Interviewer: The target is a BrnT family toxin from Methylobacterium terrae, with this sequence: MGENETTEWADLKNARNVEQRGIDFADLADAFDGRFALVAEDSRQPYGERRFNMLVELGGVLLSITFTPRPPRNRIISARLASRKERRTYHARQQSS

The starting antibody Fv is: VH: DVQLQESGPSLVKPSQTLSLTCSVTGDSVKINAWSWIRKFPGNRLEYMGFVWLKDRTVYNPSLKSRISITRDTSKNQYYLDLNSVTTEDTATYYCANLLGDYWGQGTLVTVSA VL: DIVLTQSPATLSVTPGNSVSLSCRASQSVDSNLHWYQQKSHESPRLLIKYASELESGIPSRFSGSGSGTDFTLSINSVETEDFGMYFCQQLDYVPFTFGGGTKLEIK

The two are predicted to dock like this:
């Protein structure tokens, strides 16, 4: 179980995400600092908890982060580079806001 | 505008460490993700690895025991160290940002006795 | 590692004709696939990002399509400056592998 001021995660899930995607959850705290982001609830499955997908720019790239609120933190479940559709949605909303 | 330029030796002896520098202007090495890629004779490209947020590195597993990518934000440079080279490491080495829209000119490194 | 298989290995074309270059991934990479052109003695030049987004400054005769495992780079009315090597790269799973390339040459 890893954590910082704003985020937490299961160490096994983080190790898989680093191995597969090259993204370490420990580096994602700034995604939750109030910067522009698009958040949508993920209802694709009955997860037994509320899950959200966040599109956010961090480190010069647009990320798609899956998390669940666990106040006072957010539990990160996965993170990857955003897809083309996600990029289009993010930039369209950023321009209209 | 962003510019990248590789520098370092063009000839390295087997078993030595290949060390290259990428100088970046027009962007900050602290903020973005920065890669090393090499092109072998015969036009094969190999992604070597990158350095990103908080000096985290991601390496190609084929190189994991030999590769180190680091950066110096005060000089706006990042570096490649490849240990224990052989003639099979002869290639043109490129620095580039992660998303691939900026590349250096490339530097040919020959590994030869 | 995700293997990207480019075909054909060499494509000979008369200027003015249109061509399509193929890149097939060994597993889905969603839309995280880029296309590069590399001419002799030059660095790779990004043409298409995220499978279908034309990079700024690239002529509109270039286009990309596909998602998942099958991707195509199309060149409408090939010009003489288009001859050279073309590579695909995936950025979905580390290591961010490249295809073996397609050489586009004058017929």
């Amino acid at each position: 179980m890893g954590e910082n001021e704003t985020t937490e995660w299961a160490d096994l899930k983080n190790a898989r995400n680093v191995e597969q995607r090259g993204i370490d959850f420990a580096d994602l705290a700034d995604a939750f600092d109030g910067r522009f982001a698009l958040v949508a609830e993920d209802s694709r499955q009955p997860y037994g908890e509320r899950r959200f997908n966040m599109l956010v720019e961090l480190g010069g790239v647009l990320l798609s982060i899956t998390f669940t609120p666990r106040p006072p933190r957010n539990r990160i479940i996965s993170a990857r580079l955003a897809s083309r559709k996600e990029r289009r949605t993010y930039h369209a909303r950023q321009q209209s806001s | 505008d962003v510019q990248l330029q590789e520098s370092g030796p063009s000839l390295v002896k087997p078993s030595q460490t290949l060390s290259l520098t990428c100088s970046v202007t027009g962007d900050s090495v602290k903020i973005n993700a920065w890669s090393w890629i090499r092109k072998f004779p015969g036009n094969r490209l190999e992604y070597m690895g990158f350095v990103w947020l908080k000096d985290r590195t991601v390496y190609n597993p084929s190189l994991k025991s030999r590769i180190s990518i680091t950066r110096d934000t005060s000089k706006n440079q990042y570096y490649l160290d490849l240990n224990s080279v052989t003639t099979e490491d002869t290639a043109t080495y490129y620095c580039a940002n992660l998303l691939g829209d900026y590349w250096g000119q490339g530097t040919l490194v020959t590994v030869s006795a | 590692d995700i293997v990207l298989t480019q075909s054909p290995a060499t494509l000979s074309v008369t200027p003015g004709n249109s061509v399509s270059l193929s890149c097939r991934a060994s597993q889905s990479v969603d839309s995280n696939l880029h296309w590069y052109q590399q001419k002799s003695h030059e660095s790779p030049r990004l043409l298409i990002k995220y499978a279908s987004e034309l990079e700024s400054g690239i002529p509109s005769r270039f286009s990309g399509s596909g998602s998942g495992t099958d991707f195509t780079l199309s060149i409408n009315s090939v010009e003489t400056e288009d001859f050279g090597m073309y590579f695909c790269q995936q950025l979905d799973y580390v290591p961010f592998t490249f295809g073996g390339g397609t050489k586009l040459e004058i017929k």

Every structure and binding outcome here is a computed prediction, not an assay result.

Take alanine in place of H:Leu99 and arginine in place of L:Ser31, numbering sequentially along the binder's heavy (H:) and light (L:) chains. Would the complex be more or less stable?

Designer: Far less stable, by prediction. H:Leu99 originally rests against the target's Val61, and L:Ser31 hydrogen-bonds to the backbone of target Arg84. The variant has no reliable modelled arrangement. Alanine may give up hydrophobic contact, and arginine may be repelled by Arg84, but their effects cannot be separated.

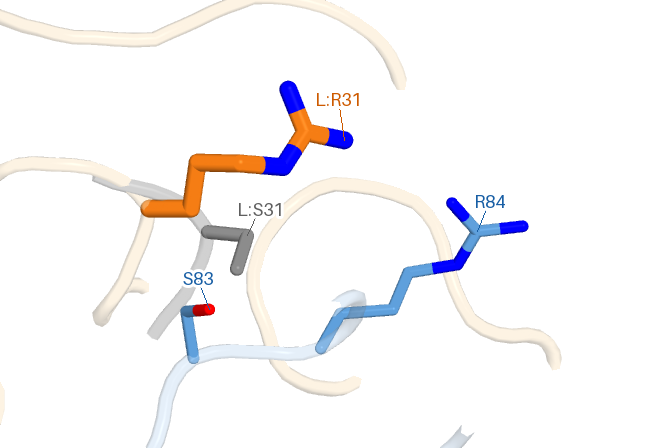
Arginine in place of L:Ser31, with the old side chain gray, the new one orange, and target Ser83 and Arg84 blue. In every panel, a dashed line is a polar contact in that particular model; the description keeps to bonds found in a majority of the models.

Interviewer: Should leucine in place of L:Val94 go into the affinity-maturation round?

Designer: No; it is predicted to undermine binding severely. This CDR-L3 valine lies against target Gln20, Arg21 and Gly22, with a backbone-to-backbone hydrogen bond to Gln20. The leucine variant cannot be placed with confidence, so I can only infer that a longer side chain fits poorly here.

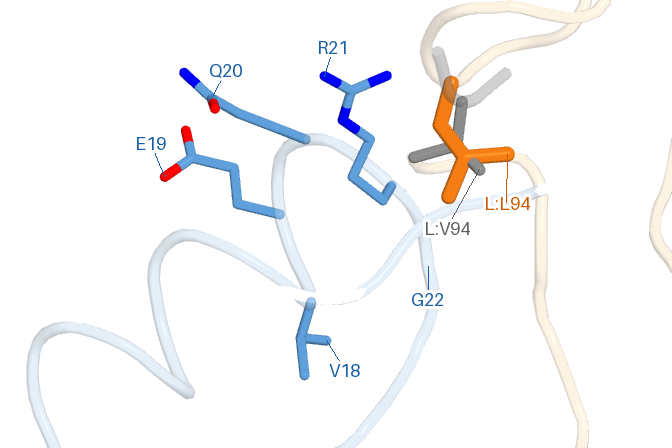
Leucine in place of L:Val94, with target Val18 through Gly22.

Interviewer: Does serine in place of L:Glu53 impair binding?

Designer: Yes, predicted binding is greatly impaired. The glutamate in CDR-L2 forms a salt bridge with target Arg87. Serine is short and neutral, so losing that attraction is a plausible cause, though the variant's contacts are uncertain.

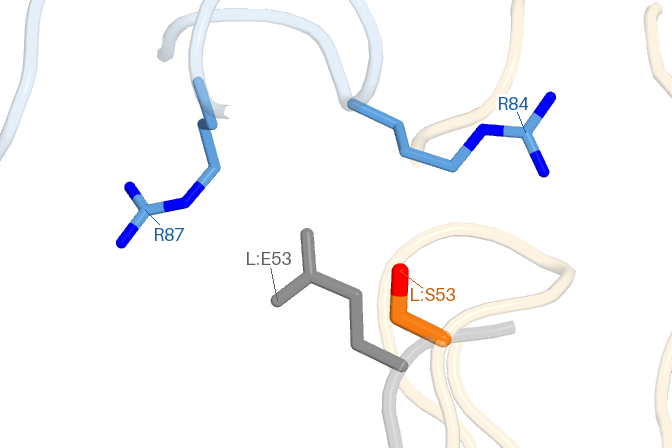
Serine in place of L:Glu53, with target Arg84 and Arg87.

Interviewer: With tyrosine in place of L:Asn32, would the complex be more or less stable?

Designer: More stable, as modelled, and this becomes the running best. The CDR-L1 asparagine only grazes target Leu81 and Ala82. Tyrosine lies across both and Ser83, hydrogen-bonding to Arg80 and the Leu81 backbone. That apparently outweighs a cost elsewhere: L:Asp92 loses its salt bridge and backbone hydrogen bond to target Arg21, and L:Tyr93 loses its hydrogen bond to the same arginine.

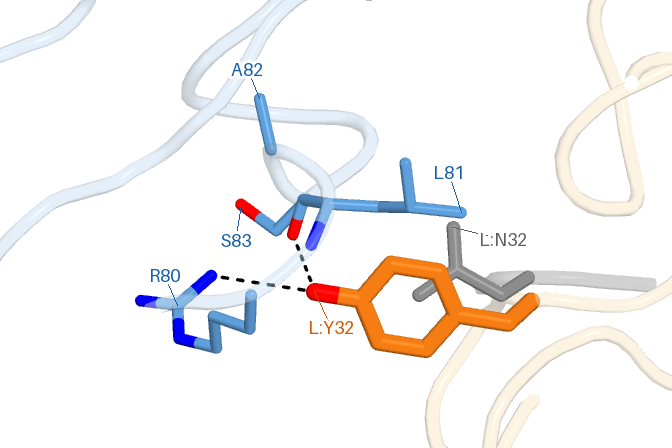
Tyrosine in place of L:Asn32, with target Arg80 through Ser83.

Interviewer: Should tyrosine in place of H:Trp52, together with serine in place of L:Tyr50, go into maturation?

Designer: No; computed binding is far weaker, with no dependable structure for the complex. In the running best, H:Trp52 covers target Ile23, Gly59, Val61 and Leu63 and hydrogen-bonds to the Gly59 backbone, while L:Tyr50 leans on target Arg87. Both replacements shrink a contacting side chain, and either could be responsible.

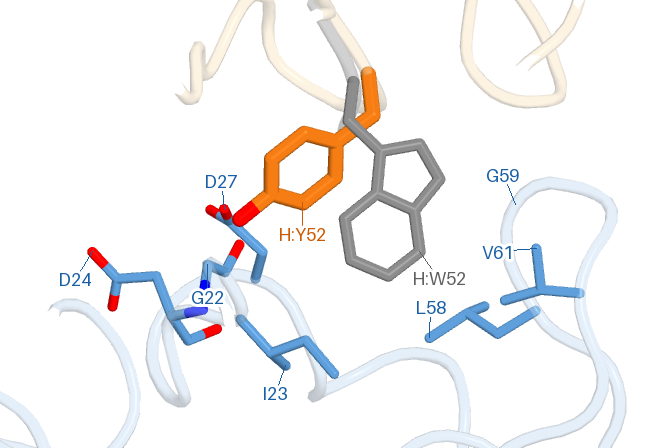
Tyrosine in place of H:Trp52, overlaid on the earlier design's pose, with target residues including Ile23, Gly59 and Val61.

Interviewer: Do histidines in place of H:Trp52 and H:Lys54 impair binding?

Designer: Yes, heavily, according to the prediction. In CDR-H2, the tryptophan covers that largely hydrophobic patch and the lysine lies against target Asp27. Where the histidines would sit is unclear. Histidine is smaller and more polar than tryptophan and usually lacks lysine's charge, so both sites may suffer.

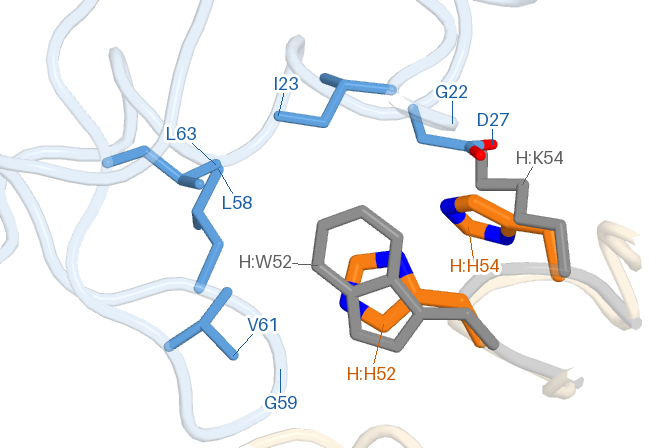
Histidines in place of H:Trp52 and H:Lys54, with target residues including Ile23, Asp27 and Val61.

Interviewer: With phenylalanine in place of L:Tyr32 and aspartate in place of L:Tyr50, is the complex more or less stable?

Designer: Much less stable, in a prediction that leaves the new contacts unresolved. Phenylalanine lacks the hydroxyl that L:Tyr32 can use for hydrogen bonding, and aspartate removes the ring lying against target Arg87. Offering that arginine a negative charge is apparently not enough in this pairing.

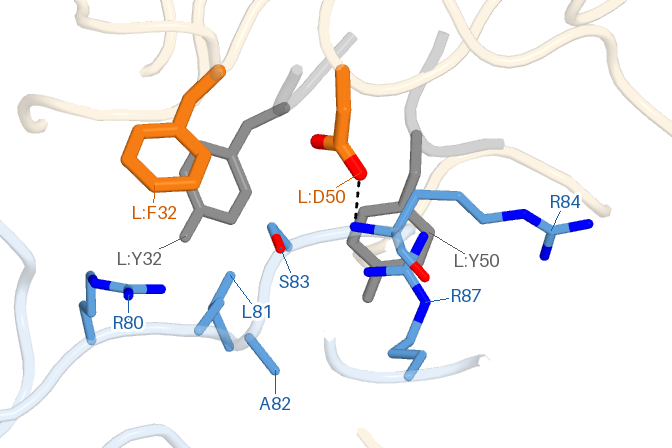
Phenylalanine in place of L:Tyr32 and aspartate in place of L:Tyr50, with target Arg80 through Arg84 and Arg87.

Interviewer: Should tyrosine in place of L:Phe96 go into maturation?

Designer: No; on this running best it is predicted to weaken binding sharply. Either ring only brushes target Arg21, and L:Asp92 even regains its salt bridge to that residue. The contacts do not explain the result.

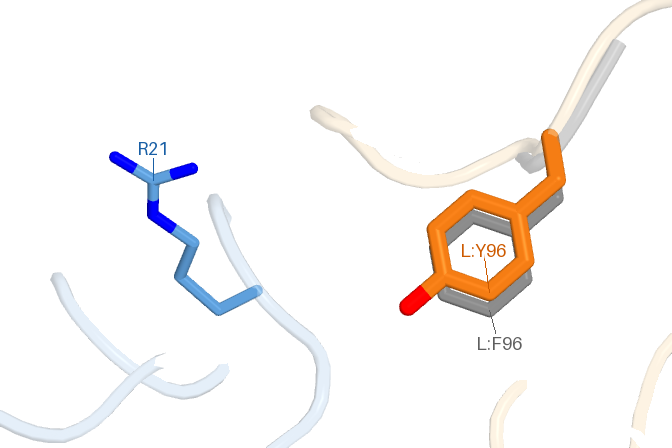
Tyrosine in place of L:Phe96, with target Arg21.

Interviewer: Does leucine in place of L:Tyr32 impair binding?

Designer: No, it greatly improves predicted binding and becomes the running best. Leucine gives up tyrosine's hydrogen bonds and keeps only the contact with target Leu81. Meanwhile, L:Asp92 recovers its salt bridge and backbone hydrogen bond to target Arg21, and L:Tyr93 its hydrogen bond. My inference is that leucine supplies hydrophobic contact that asparagine lacks, without disturbing CDR-L3 as tyrosine seems to.

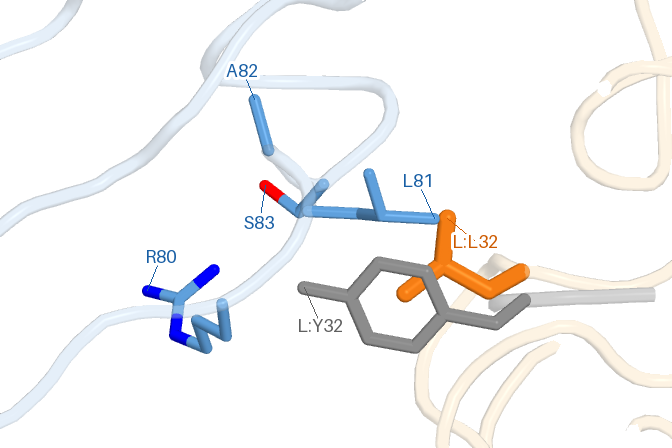
Leucine in place of L:Tyr32, with target Arg80 through Ser83.

Interviewer: Would phenylalanine in place of H:Trp52 make the complex more or less stable?

Designer: About equally stable, as computed, so tryptophan stays. Phenylalanine still meets target Gly59 and Val61, but loses Ile23, Leu63 and the hydrogen bond. H:Leu53 also slips off Gly59, and H:Leu99 off Val61. A new backbone-to-backbone hydrogen bond between H:Asn32 and Gly59 may compensate.

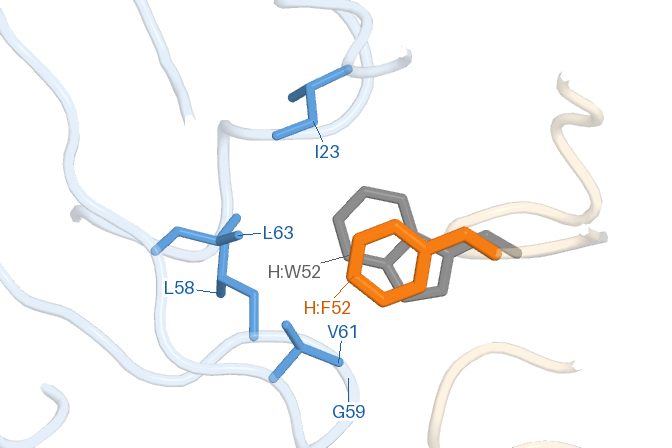
Phenylalanine in place of H:Trp52, with target Ile23, Leu58, Gly59, Val61 and Leu63.

Interviewer: With L:Leu32 present, should tyrosine in place of L:Phe96 go into maturation?

Designer: It is optional; predicted binding seems unaffected, and phenylalanine stays. Both rings skim target Arg21, and tyrosine also faintly reaches Leu81. The same replacement is very costly alongside L:Tyr32, so its effect appears to depend on that position.

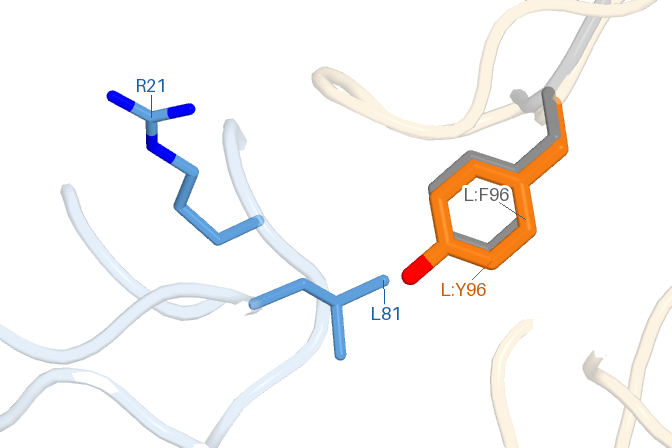
Tyrosine in place of L:Phe96, with target Arg21 and Leu81.

Interviewer: Does phenylalanine in place of L:Ser31 impair binding?

Designer: Yes, modelled binding is badly impaired. Both residues touch target Arg84, but phenylalanine loses the hydrogen bond to its backbone. The hydrogen bonds from L:Asp92 and L:Tyr93 to target Arg21 also go, as does H:Leu53's contact with target Leu58. A small polar residue probably fits where a bulky one shifts the interface.

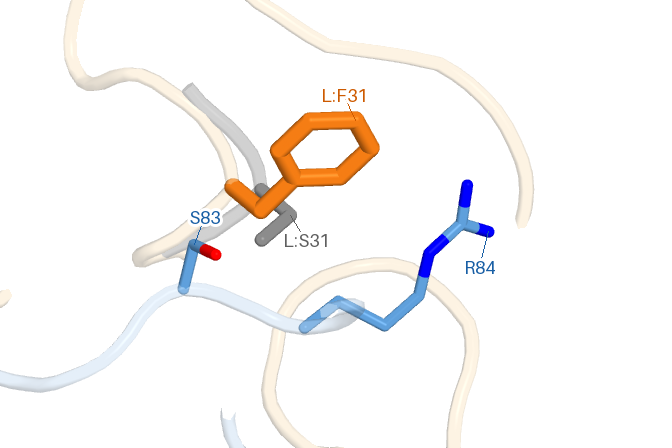
Phenylalanine in place of L:Ser31, with target Ser83 and Arg84.

Interviewer: With isoleucine in place of L:Val94, would the complex be more or less stable?

Designer: Less stable, by prediction. Isoleucine keeps the backbone hydrogen bond to target Gln20 and still touches Gln20 and Gly22, but trades Arg21 for Glu19. Since leucine also loses, the site seems to prefer valine's smaller size.

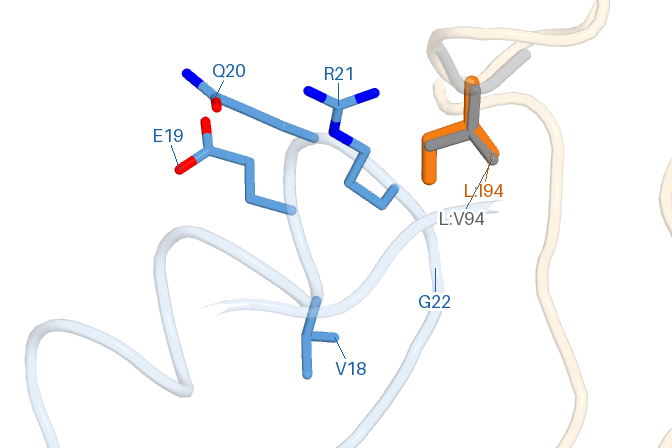
Isoleucine in place of L:Val94, with target Val18 through Gly22.

Interviewer: Should serine in place of L:Asp30 and phenylalanine in place of L:Tyr50 go into maturation?

Designer: No; together they are expected to undermine binding greatly. The aspartate has a glancing contact with target Ser83, while serine makes no lasting one. Phenylalanine keeps tyrosine's contact with target Arg87 but loses Arg84. L:Asp92 also loses its backbone hydrogen bond to target Arg21, and L:Val94 its contact with Gly22. The missing charge or the missing hydroxyl could matter near these arginines.

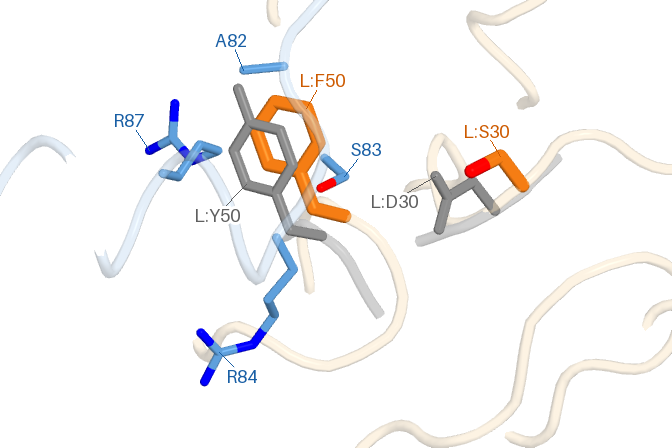
Phenylalanine in place of L:Tyr50 and serine in place of L:Asp30, with target Ala82, Ser83, Arg84 and Arg87.

Interviewer: Do tyrosine in place of L:Asp92 and valine in place of L:Tyr93 impair binding?

Designer: Yes, computed binding falls steeply. The original pair's salt bridge and hydrogen bonds to target Arg21 disappear. The new tyrosine hardly reaches Gln20 or Arg21, and valine keeps only Gln20. L:Val94 also stops resting against target Gln20 and Gly22, and L:Tyr50 against Arg84. Losing the polar hold on Arg21 is a likely cause, though neither replacement is isolated.

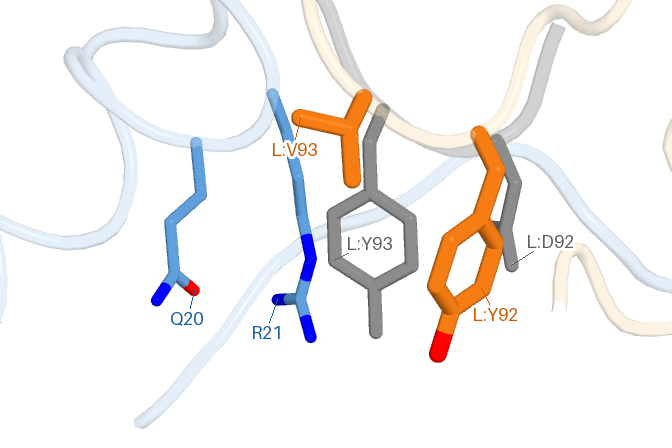
Valine in place of L:Tyr93 and tyrosine in place of L:Asp92, with target Gln20 and Arg21.

Interviewer: With lysine in place of H:Ile31 and glycine in place of H:Ala33, is the complex more or less stable?

Designer: More stable, as predicted, and both join the running best. In CDR-H1, isoleucine only skirts target Gly59 and Gly60, whereas lysine makes a backbone-to-backbone hydrogen bond with Gly60. H:Gly33, like the alanine, scarcely meets Gly59. H:Lys54 gains a salt bridge with target Asp30, and H:Arg56 settles against Asp27. In exchange, H:Trp52 and H:Leu53 lose packing against Gly59, and L:Val94 against Gln20. The loops may be reseating slightly, but neither replacement can take sole credit.

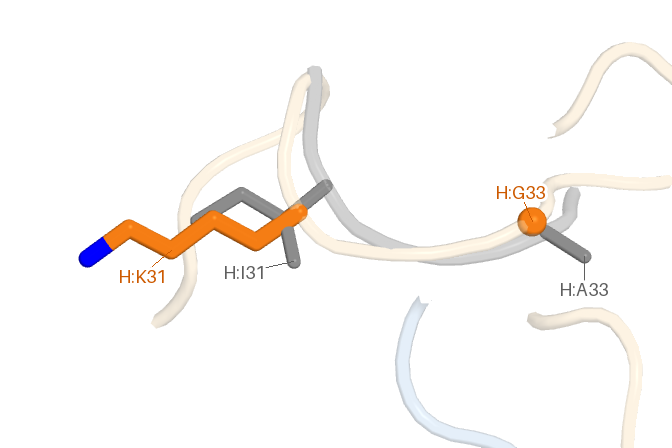
Lysine in place of H:Ile31 and glycine in place of H:Ala33, with no target residue close enough to draw.

Interviewer: Should tryptophan in place of L:Tyr50 go into maturation?

Designer: It is optional; modelled binding is about the same, so tyrosine stays. Tryptophan keeps target Arg84 and Arg87 and adds Leu81. L:Glu53 loses its salt bridge to Arg87, but the like-charged L:Lys49 is no longer close to that arginine either. These changes may cancel out.

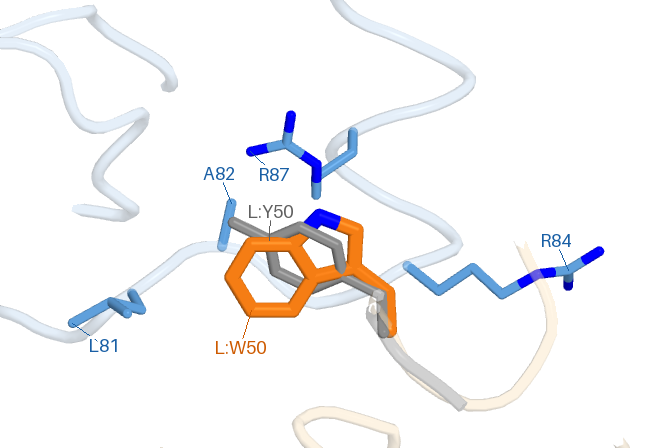
Tryptophan in place of L:Tyr50, with target Leu81, Ala82, Arg84 and Arg87.

Interviewer: Which design is best overall?

Designer: The one with lysine in place of H:Ile31, glycine in place of H:Ala33 and leucine in place of L:Asn32. It is predicted to bind far better than the start, with a confidently modelled interface.

Its sequence is: VH: DVQLQESGPSLVKPSQTLSLTCSVTGDSVKKNGWSWIRKFPGNRLEYMGFVWLKDRTVYNPSLKSRISITRDTSKNQYYLDLNSVTTEDTATYYCANLLGDYWGQGTLVTVSA VL: DIVLTQSPATLSVTPGNSVSLSCRASQSVDSLLHWYQQKSHESPRLLIKYASELESGIPSRFSGSGSGTDFTLSINSVETEDFGMYFCQQLDYVPFTFGGGTKLEIK

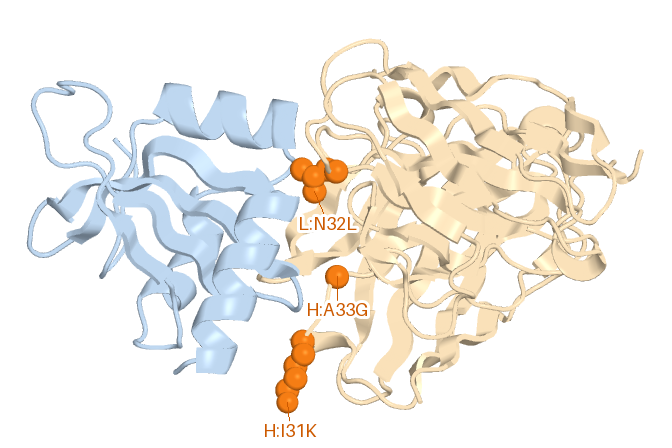
The whole final complex, with the target pale blue, the binder pale orange and the side chains that differ from the start as orange spheres.

Interviewer: What does this target want from a binder?

Designer: On the light chain, the predictions favor acidic L:Asp92, aromatic L:Tyr93 and compact L:Val94 around target Gln20 to Gly22. They favor hydrophobic L:Leu32 against target Leu81 and small, polar L:Ser31 at the Arg84 backbone. Target Arg84 and Arg87 suit L:Tyr50 or a tryptophan there, with acidic L:Glu53 nearby.

On the heavy chain, they favor H:Trp52 or a phenylalanine over the hydrophobic patch around target Val61, and H:Lys31 with H:Gly33 as a pair. In that design, basic H:Lys54 and H:Arg56 meet the target's acidic Asp24, Asp27 and Asp30.

They argue against enlarging L:Ser31 or L:Val94, trading L:Glu53 for serine, or combining L:Tyr96 with L:Tyr32. They also suggest judging each replacement across the whole interface, since a modest contact that preserves the hold on target Arg21 can beat a richer one that disturbs it.